# Mutating a nanobody against a haloarchaeal antitermination protein

The target is a protein from Halobacteriales annotated as a transcription antitermination protein, possibly just one domain of it.

Target sequence: MNAADFLDGIRQEQQTELSRLGSSKSLYADTEGEMEEDAVLAAVADVFYHADSIFEDWADDADGAAADLLADAADLAGEQYGTVAGELDDHEPGDPSPLAEYLQGLDTDPERVAGVLGWALVVDNKIGQAVGFFVGQASPGTASTFRDVRGTVESLVDDAPDVLVDVCDSSDDEELAHDAAVGTVQAAYDDYFDTLEDLGVNPKPVC

Starting binder, a 112-residue nanobody: EVQLVESGGGLVQAGGSLRLSCVASGITVEESALAWYRQPPGNERDWVATIMDSHPSYADSVKGRFTVSRDNAKNTLYLQMNSLEPEDTATYYCWDLFTNIWGQGTLVTVSS

Co-folded model of the target and the binder:
Amino acid sequence: MNAADFLDGIRQEQQTELSRLGSSKSLYADTEGEMEEDAVLAAVADVFYHADSIFEDWADDADGAAADLLADAADLAGEQYGTVAGELDDHEPGDPSPLAEYLQGLDTDPERVAGVLGWALVVDNKIGQAVGFFVGQASPGTASTFRDVRGTVESLVDDAPDVLVDVCDSSDDEELAHDAAVGTVQAAYDDYFDTLEDLGVNPKPVC
Amino acid sequence: EVQLVESGGGLVQAGGSLRLSCVASGITVEESALAWYRQPPGNERDWVATIMDSHPSYADSVKGRFTVSRDNAKNTLYLQMNSLEPEDTATYYCWDLFTNIWGQGTLVTVSS
């Protein structure tokens, strides 16, 4: 297994899904069309809130390089939840998303490290769109905060593939990792697609 | 180059109605997520309504009184405002989510 080839393979296979998850339609789905700053903040806060507890539990069960990465991911999620929720008066986290529910079902270290990669790829795209939203709303302080949040998530994208090389001992492990990364992105994408269809919005991007 | 031009503002008595227009160029309203915002005098800008494809969304303060719509043939976004209240007095702006372009606004004054 080559770390860069694994990452590139996931991005290529999931190119359409990731592009759509980073679109204005994804932001619209996450807020059900409520284009209000607090609605966007609440949606992003929920993503970090649920990931924090999942990654913390995984870190407690893992060994070696996997445990280190999962602990770093948990710390990141908890810190960024605090940063985003701190912009809100009083945040009440929602129920776990389909993305969070998918992650909860991953069992092995190869799957869980790949789940962190998939999660980080999804979140990187969504935060990128949120930055654009806050710029457009003339909220440069919040936009700057979200650029910083995005940068921390990108560190997981950079680090997780190297850890996968260490934790995958067989081609079976590599296949589990691949399926978990793809499955994580697909869980987010299916939620995006179903949410927009329920709203009566065409899930396919305009270009 | 993208432009959004609002019109239809004016003075209206409480309980009255007014329809705002936002004519777009450089984008296609049918393929965009378009919104109305308003800025009351001396206050921050507030979200009013959004429309994408067949889905409109409304701020609680205007639900049931305002209707967002569009005419694709005229490339125009509309805001129908009924049962107007003095608190609806503001400059109304249209905005495109995909390009982050704002119009210059149209003033609505609702007198008691």

The site combined helical target residues (Ser24 to Tyr28, Gly132 to Gln137, and Leu199) with loops around Glu32 to Glu36 and Gly200 to Val206. Numbering runs sequentially along each chain and follows no antibody scheme. None of these nanobodies was made or assayed, so every structure and outcome here is a computed prediction.

## CDR3 and CDR2 around the target's Ser24 to Met35

The L97I mutant was predicted to engage the target far less strongly than the starting design. The binder's Leu97, in CDR3, had rested against target Ser24 and Met35, whereas the isoleucine version gave no reliable pose. Isoleucine is just as hydrophobic but branches closer to the backbone, which suggested that shape mattered here.

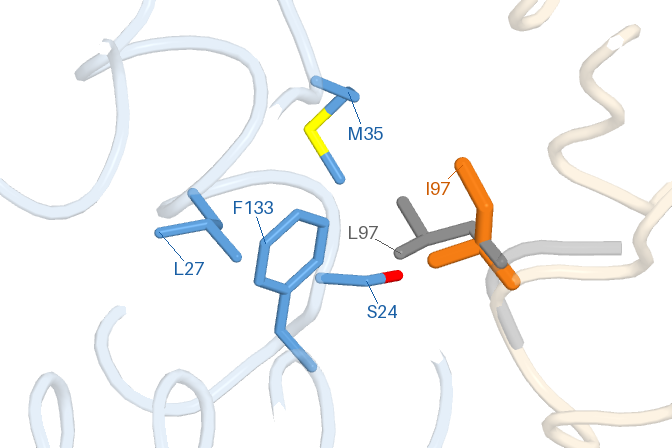
L97I beside target Ser24, Leu27, Met35 and Phe133, with the old side chain gray, the new one orange and the target blue. These views use one predicted model apiece and draw its polar contacts as dashes; the text counts only contacts that most of the models share.

Under M52L, predicted affinity hardly moved, and the starting design stayed in place. Met52 in CDR2 had touched target Lys25, Tyr28 and Val201. Leucine kept Tyr28 and Val201 but no longer reached Lys25, so that contact seemed dispensable.

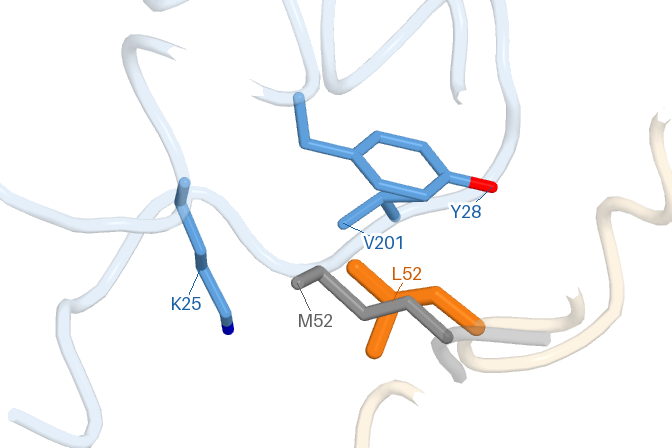
M52L with target Lys25, Tyr28 and Val201.

Per the model, S57A probably enhanced recognition of the target, and this mutant became the best design so far. Ser57 in CDR2 had hydrogen-bonded to the backbone of target Glu32 and sat against Gly33. Alanine kept only the Gly33 contact, so the contacts alone did not explain the gain. Possibly the hydroxyl's bond had not repaid the cost of shedding its water.

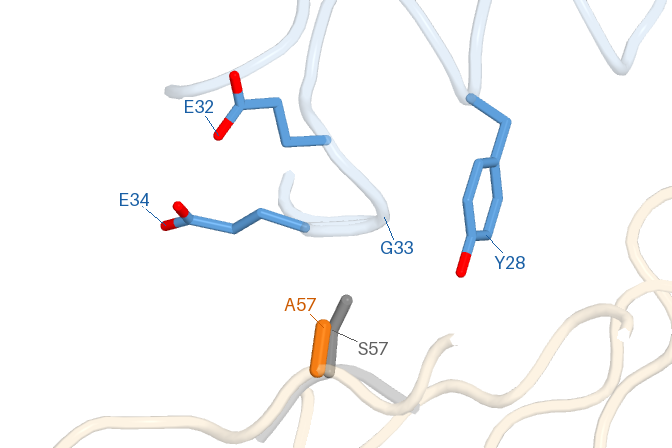
S57A with target Tyr28, Glu32, Gly33 and Glu34.

As for L97F, the binder ended up binding far worse in the prediction. In the best design so far, Leu97 lay against target Ser24, Tyr28 and Met35. Phenylalanine gave up Tyr28 and reached Leu27 and Phe133, and the binder's His55 picked up target Val201. However, the binder's Trp95 lost target Met35 and its Phe98 lost Lys25, as though the ring had nudged its neighbors out of position.

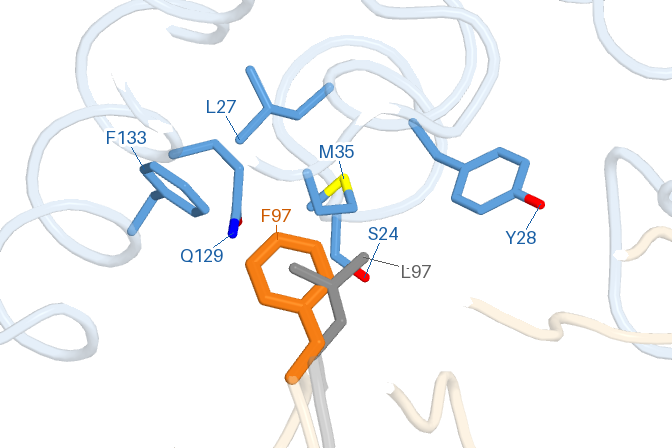
L97F among target Ser24, Leu27, Tyr28, Met35, Gln129 and Phe133.

## Across the three CDRs

The T28S mutant engaged the target about as strongly as the best design so far in the model, and was not kept. Neither threonine nor serine at this CDR1 position made a lasting target contact, so removing a methyl group presumably changed little.

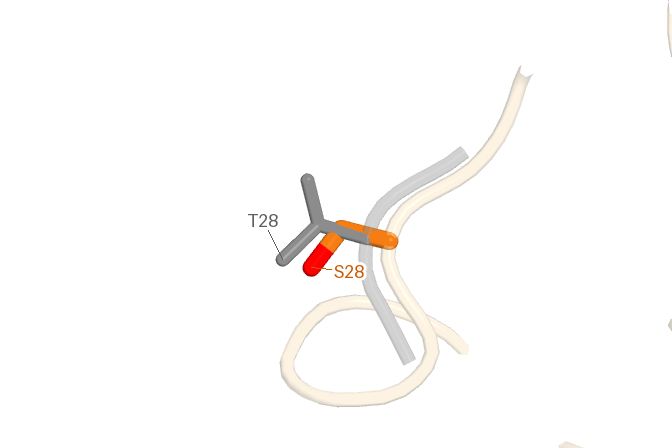
T28S, with no target residue near enough to draw.

Under L97V, computed affinity fell sharply. Leucine's contacts with target Ser24, Tyr28 and Met35 gave way to a complex that could not be placed with confidence. Valine branches early, like isoleucine, and is shorter still, so it probably could not fill the same space.

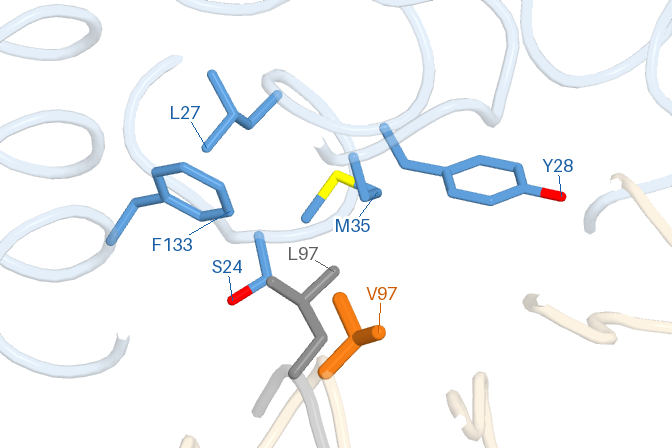
L97V with target Ser24, Leu27, Tyr28, Met35 and Phe133.

Per the model, A57Y probably impaired recognition severely. The binder's Ala57 had fitted against target Gly33, but tyrosine yielded no dependable pose. A glycine lets a partner come right up to the backbone, and that close approach likely left no room for an aromatic ring.

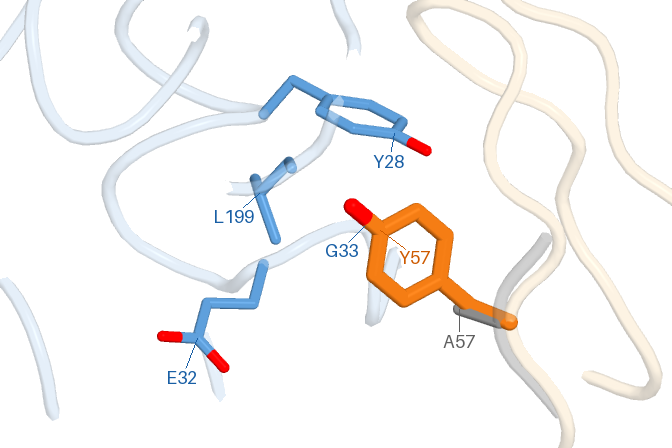
A57Y laid onto the earlier design's pose, with target Tyr28, Glu32, Gly33 and Leu199.

As for L97R, predicted binding ended up far worse. No trustworthy pose emerged to replace leucine's packing on target Ser24, Tyr28 and Met35. The target is acidic overall, but this patch is largely uncharged and probably suited a long, charged side chain poorly.

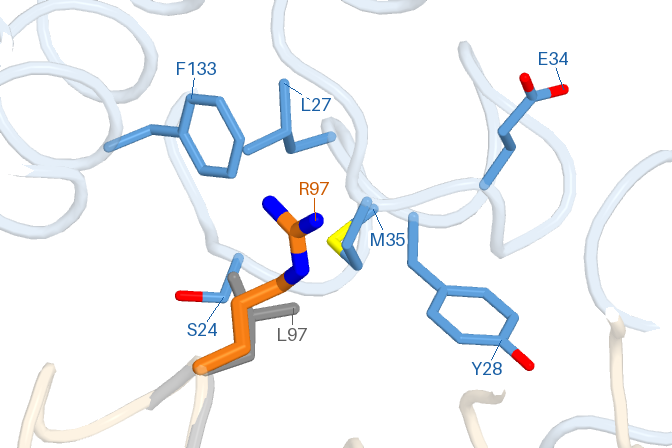
L97R superimposed on the earlier design's pose, with target Ser24, Leu27, Tyr28, Glu34, Met35 and Phe133.

The E31Y mutant was predicted to engage the target less strongly than the best design so far. Glu31 in CDR1 had leaned on target Val206, and tyrosine did the same. The ring found no new partner, and the contacts offered no clear reason for the decline.

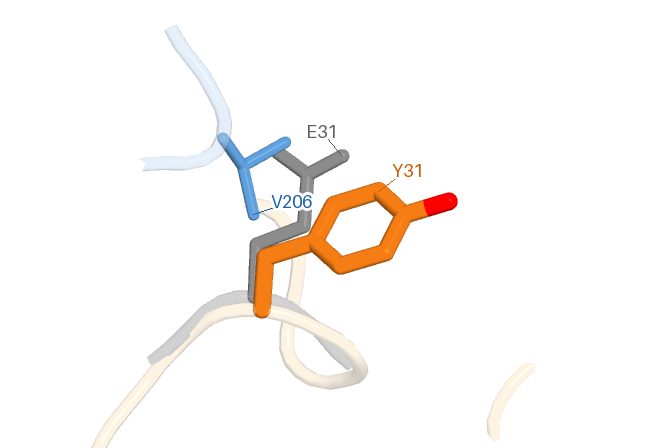
E31Y next to target Val206.

Under L97S, modelled affinity dropped steeply. The binder's serine only grazed target Ser24 and Met35, and lost leucine's contact with Tyr28. Although the binder's His55 gained target Val201, its Trp47 lost Met35 and its Phe98 lost Ser24 and Lys25. A small polar residue apparently left the spot underfilled and loosened the surrounding packing.

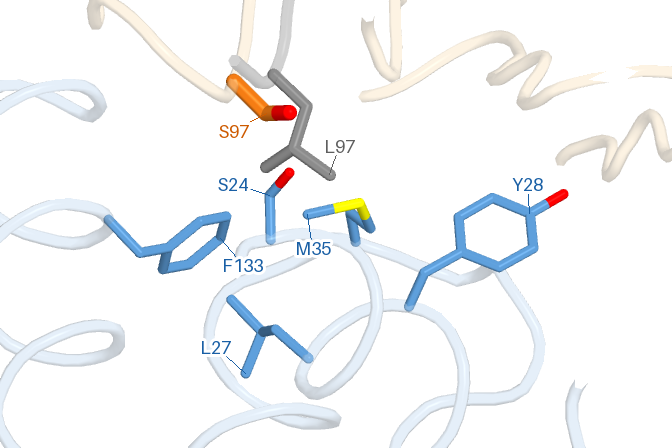
L97S with target Ser24, Leu27, Tyr28, Met35 and Phe133.

## CDR2 along the target's Tyr28 and Gly33

Per the model, H55F probably weakened recognition greatly. The binder's His55 had hydrogen-bonded to target Tyr28 through both backbone and side chain, while packing against Tyr28 and Leu199. Phenylalanine produced no credible pose. It is aromatic but has no ring nitrogens, so losing the polar interaction may have been part of the problem.

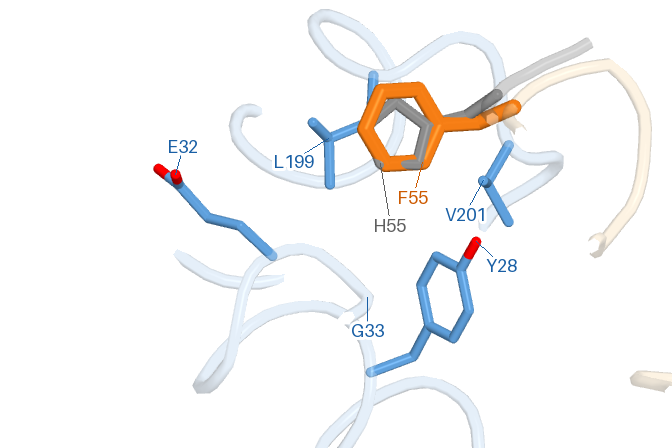
H55F with target Tyr28, Glu32, Gly33, Leu199 and Val201.

As for H55N, the binder was again computed to bind far worse. Asparagine preserved the hydrogen bonding to target Tyr28 and the contact with Leu199, and the binder's Thr50 gained Met35, but the packing against Tyr28 disappeared. Together with H55F, this suggested that the position needed histidine's combination of a flat ring and polar atoms.

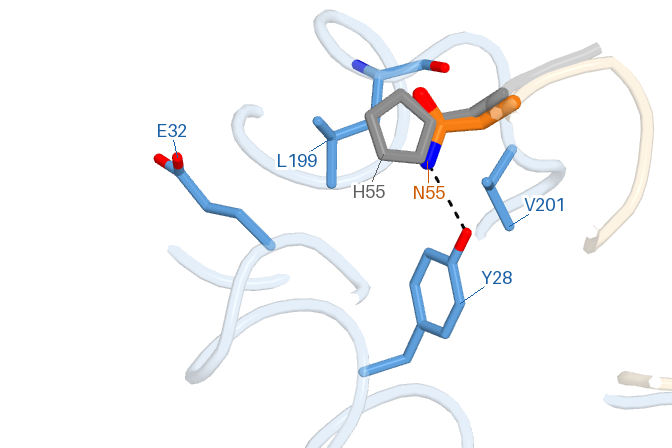
H55N with target Tyr28, Glu32, Leu199 and Val201.

The I51M mutant engaged the target far less strongly in the model than the best design so far. The binder's Ile51 had only brushed target Tyr28, and methionine made no persistent contact. The binder's Asp53 gained a salt bridge with target Lys25, but its Thr50 and Ser54 lost hydrogen bonds to the backbones of Gly33 and Gly200, and its Trp95 lost Met35. Ile51 therefore probably helped hold CDR2 in shape.

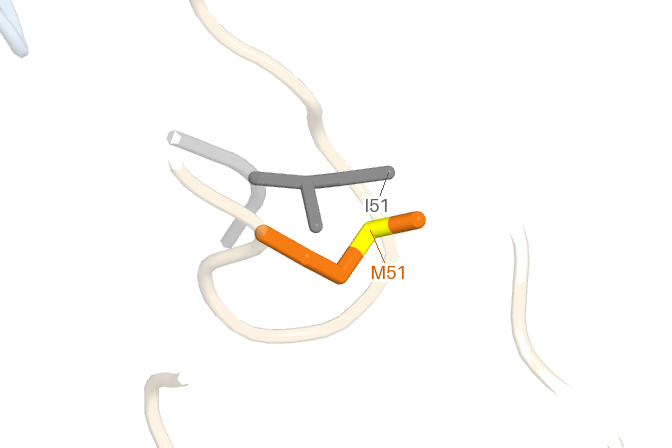
I51M, with no target residue within drawing distance.

Under T50R, predicted affinity plunged. The binder's Thr50 had packed against target Tyr28 and hydrogen-bonded to the backbone of Gly33, whereas arginine left the pose unresolved. Despite nearby target Glu32 and Glu34, the space was probably too tight for it.

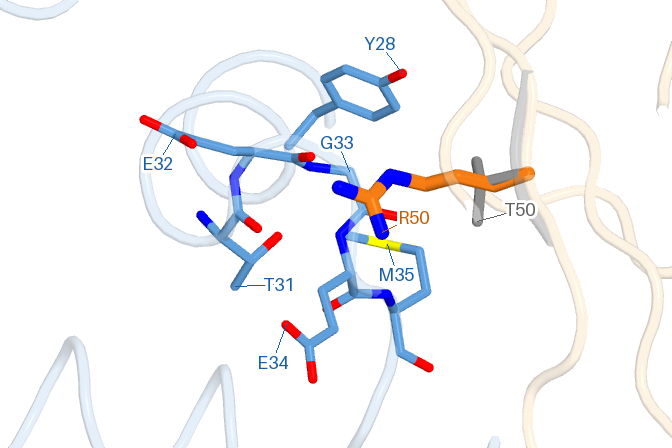
T50R overlaid on the earlier design's pose, with target Tyr28, Thr31, Glu32, Gly33, Glu34 and Met35.

Per the model, T50L probably damaged recognition badly too, and gave no convincing pose. Leucine is bulkier than threonine and has no hydroxyl to offer the backbone of target Gly33. Both substitutions were consistent with a need for a compact hydrogen-bonding residue, though size and polarity were not separated.

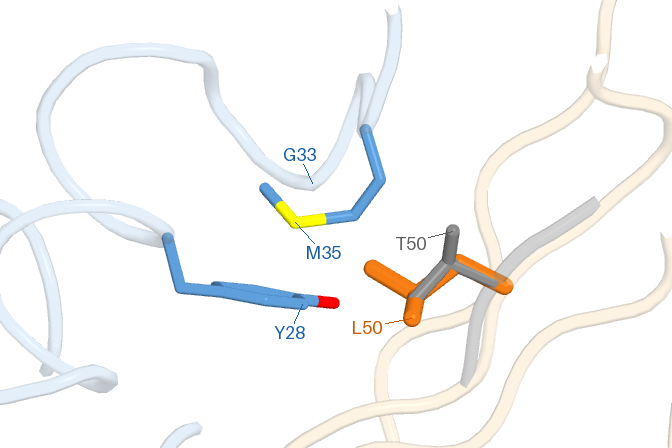
T50L placed on the earlier design's pose, with target Tyr28, Gly33 and Met35.

## CDR3 and the flank of CDR2

As for L97D, the binder ended up with far worse predicted binding and no reliable pose. Aspartate branches at the same carbon as leucine, but it would put a negative charge against target Ser24, Tyr28 and Met35. Burying that charge on an already acidic protein was likely costly.

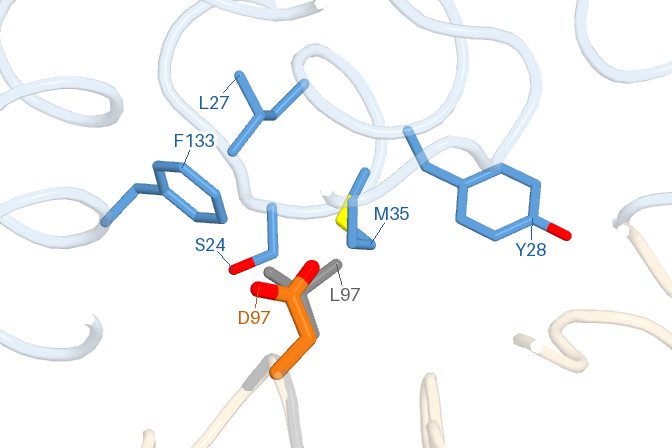
L97D set onto the earlier design's pose, with target Ser24, Leu27, Tyr28, Met35 and Phe133.

The P56R mutant was predicted to engage the target more strongly than the best design so far, and replaced it, with S57A retained. Neither proline nor arginine at this CDR2 position touched the target consistently. The binder's Ser54 gained a backbone-to-backbone hydrogen bond with target Gly200, while its His55 lost the backbone bond to Tyr28. Removing proline may have let the loop resettle, or the positive charge may have favored the acidic target from a distance.

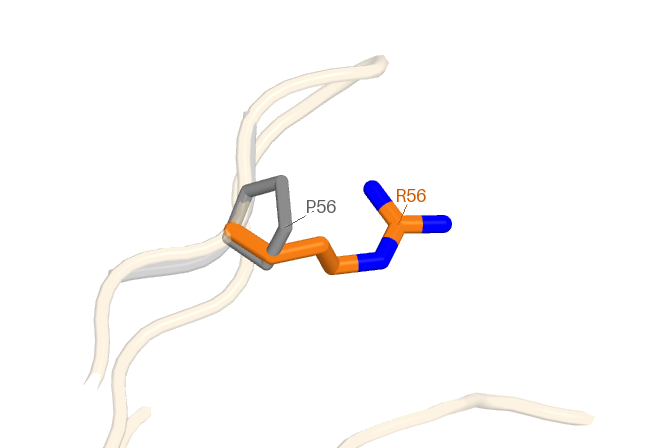
P56R, with no target residue close enough to show.

Under L97R, now added to the design carrying P56R, modelled affinity fell a long way. This time arginine had a pose: it kept target Ser24, reached Phe133 and hydrogen-bonded to the backbone and side chain of Gln129, but abandoned Tyr28 and Met35. The binder's His55 gained target Val201, while its Ala33 lost Tyr28 and its Trp102 lost packing on Gln137. The new polar bonds apparently could not make up for leucine's fit.

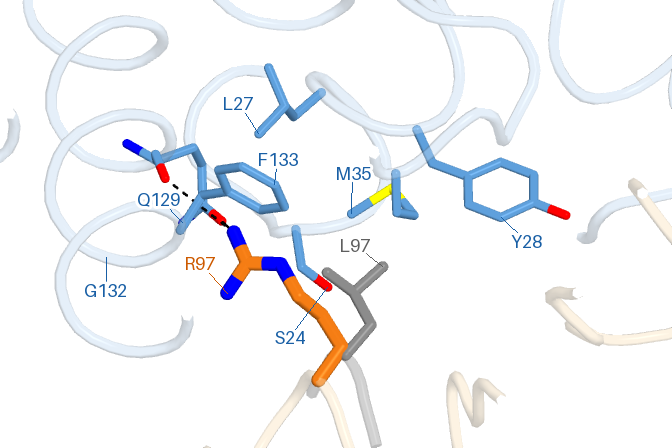
L97R with target Ser24, Leu27, Tyr28, Met35, Gln129, Gly132 and Phe133.

## What the predictions favor

The best design overall carried S57A and P56R. It was predicted to bind far better than the starting nanobody, with a confidently modelled interface.

Final sequence: EVQLVESGGGLVQAGGSLRLSCVASGITVEESALAWYRQPPGNERDWVATIMDSHRAYADSVKGRFTVSRDNAKNTLYLQMNSLEPEDTATYYCWDLFTNIWGQGTLVTVSS

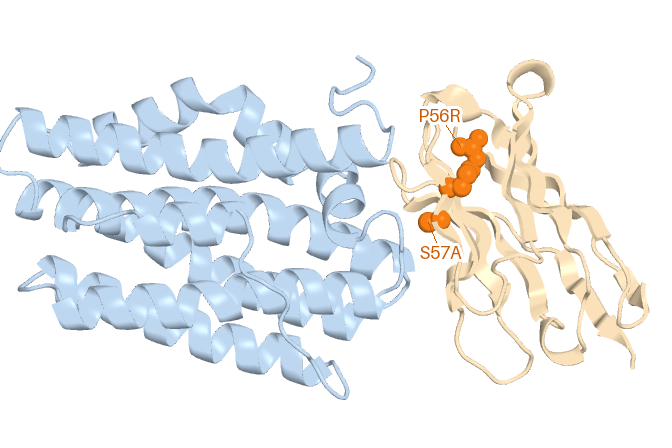
The whole final complex, with the target pale blue, the binder pale orange and the mutated side chains as orange spheres.

The predictions favored a close fit around target Tyr28 and Met35. On the binder, that meant leucine at 97, histidine at 55 and threonine at 50, with Ile51 probably supporting CDR2. Position 57 did best with a small, nonpolar alanine against target Gly33. Position 56 preferred arginine to proline, position 52 accepted methionine or leucine, and position 31 preferred glutamate to tyrosine.

The binder's Tyr37, Trp47, Trp95 and Phe98 added aromatic packing, while its Asp53, Ser54, Asn100 and Trp102 hydrogen-bonded to the target's backbone. None of those was mutated, so their importance was inferred only from contacts.

The changes to avoid were extra bulk at binder positions 50 and 57, giving up either the ring or the polarity at 55, methionine at 51, and any of the tested departures from leucine at 97. New hydrogen bonds or salt bridges did not improve predicted binding when the surrounding packing suffered.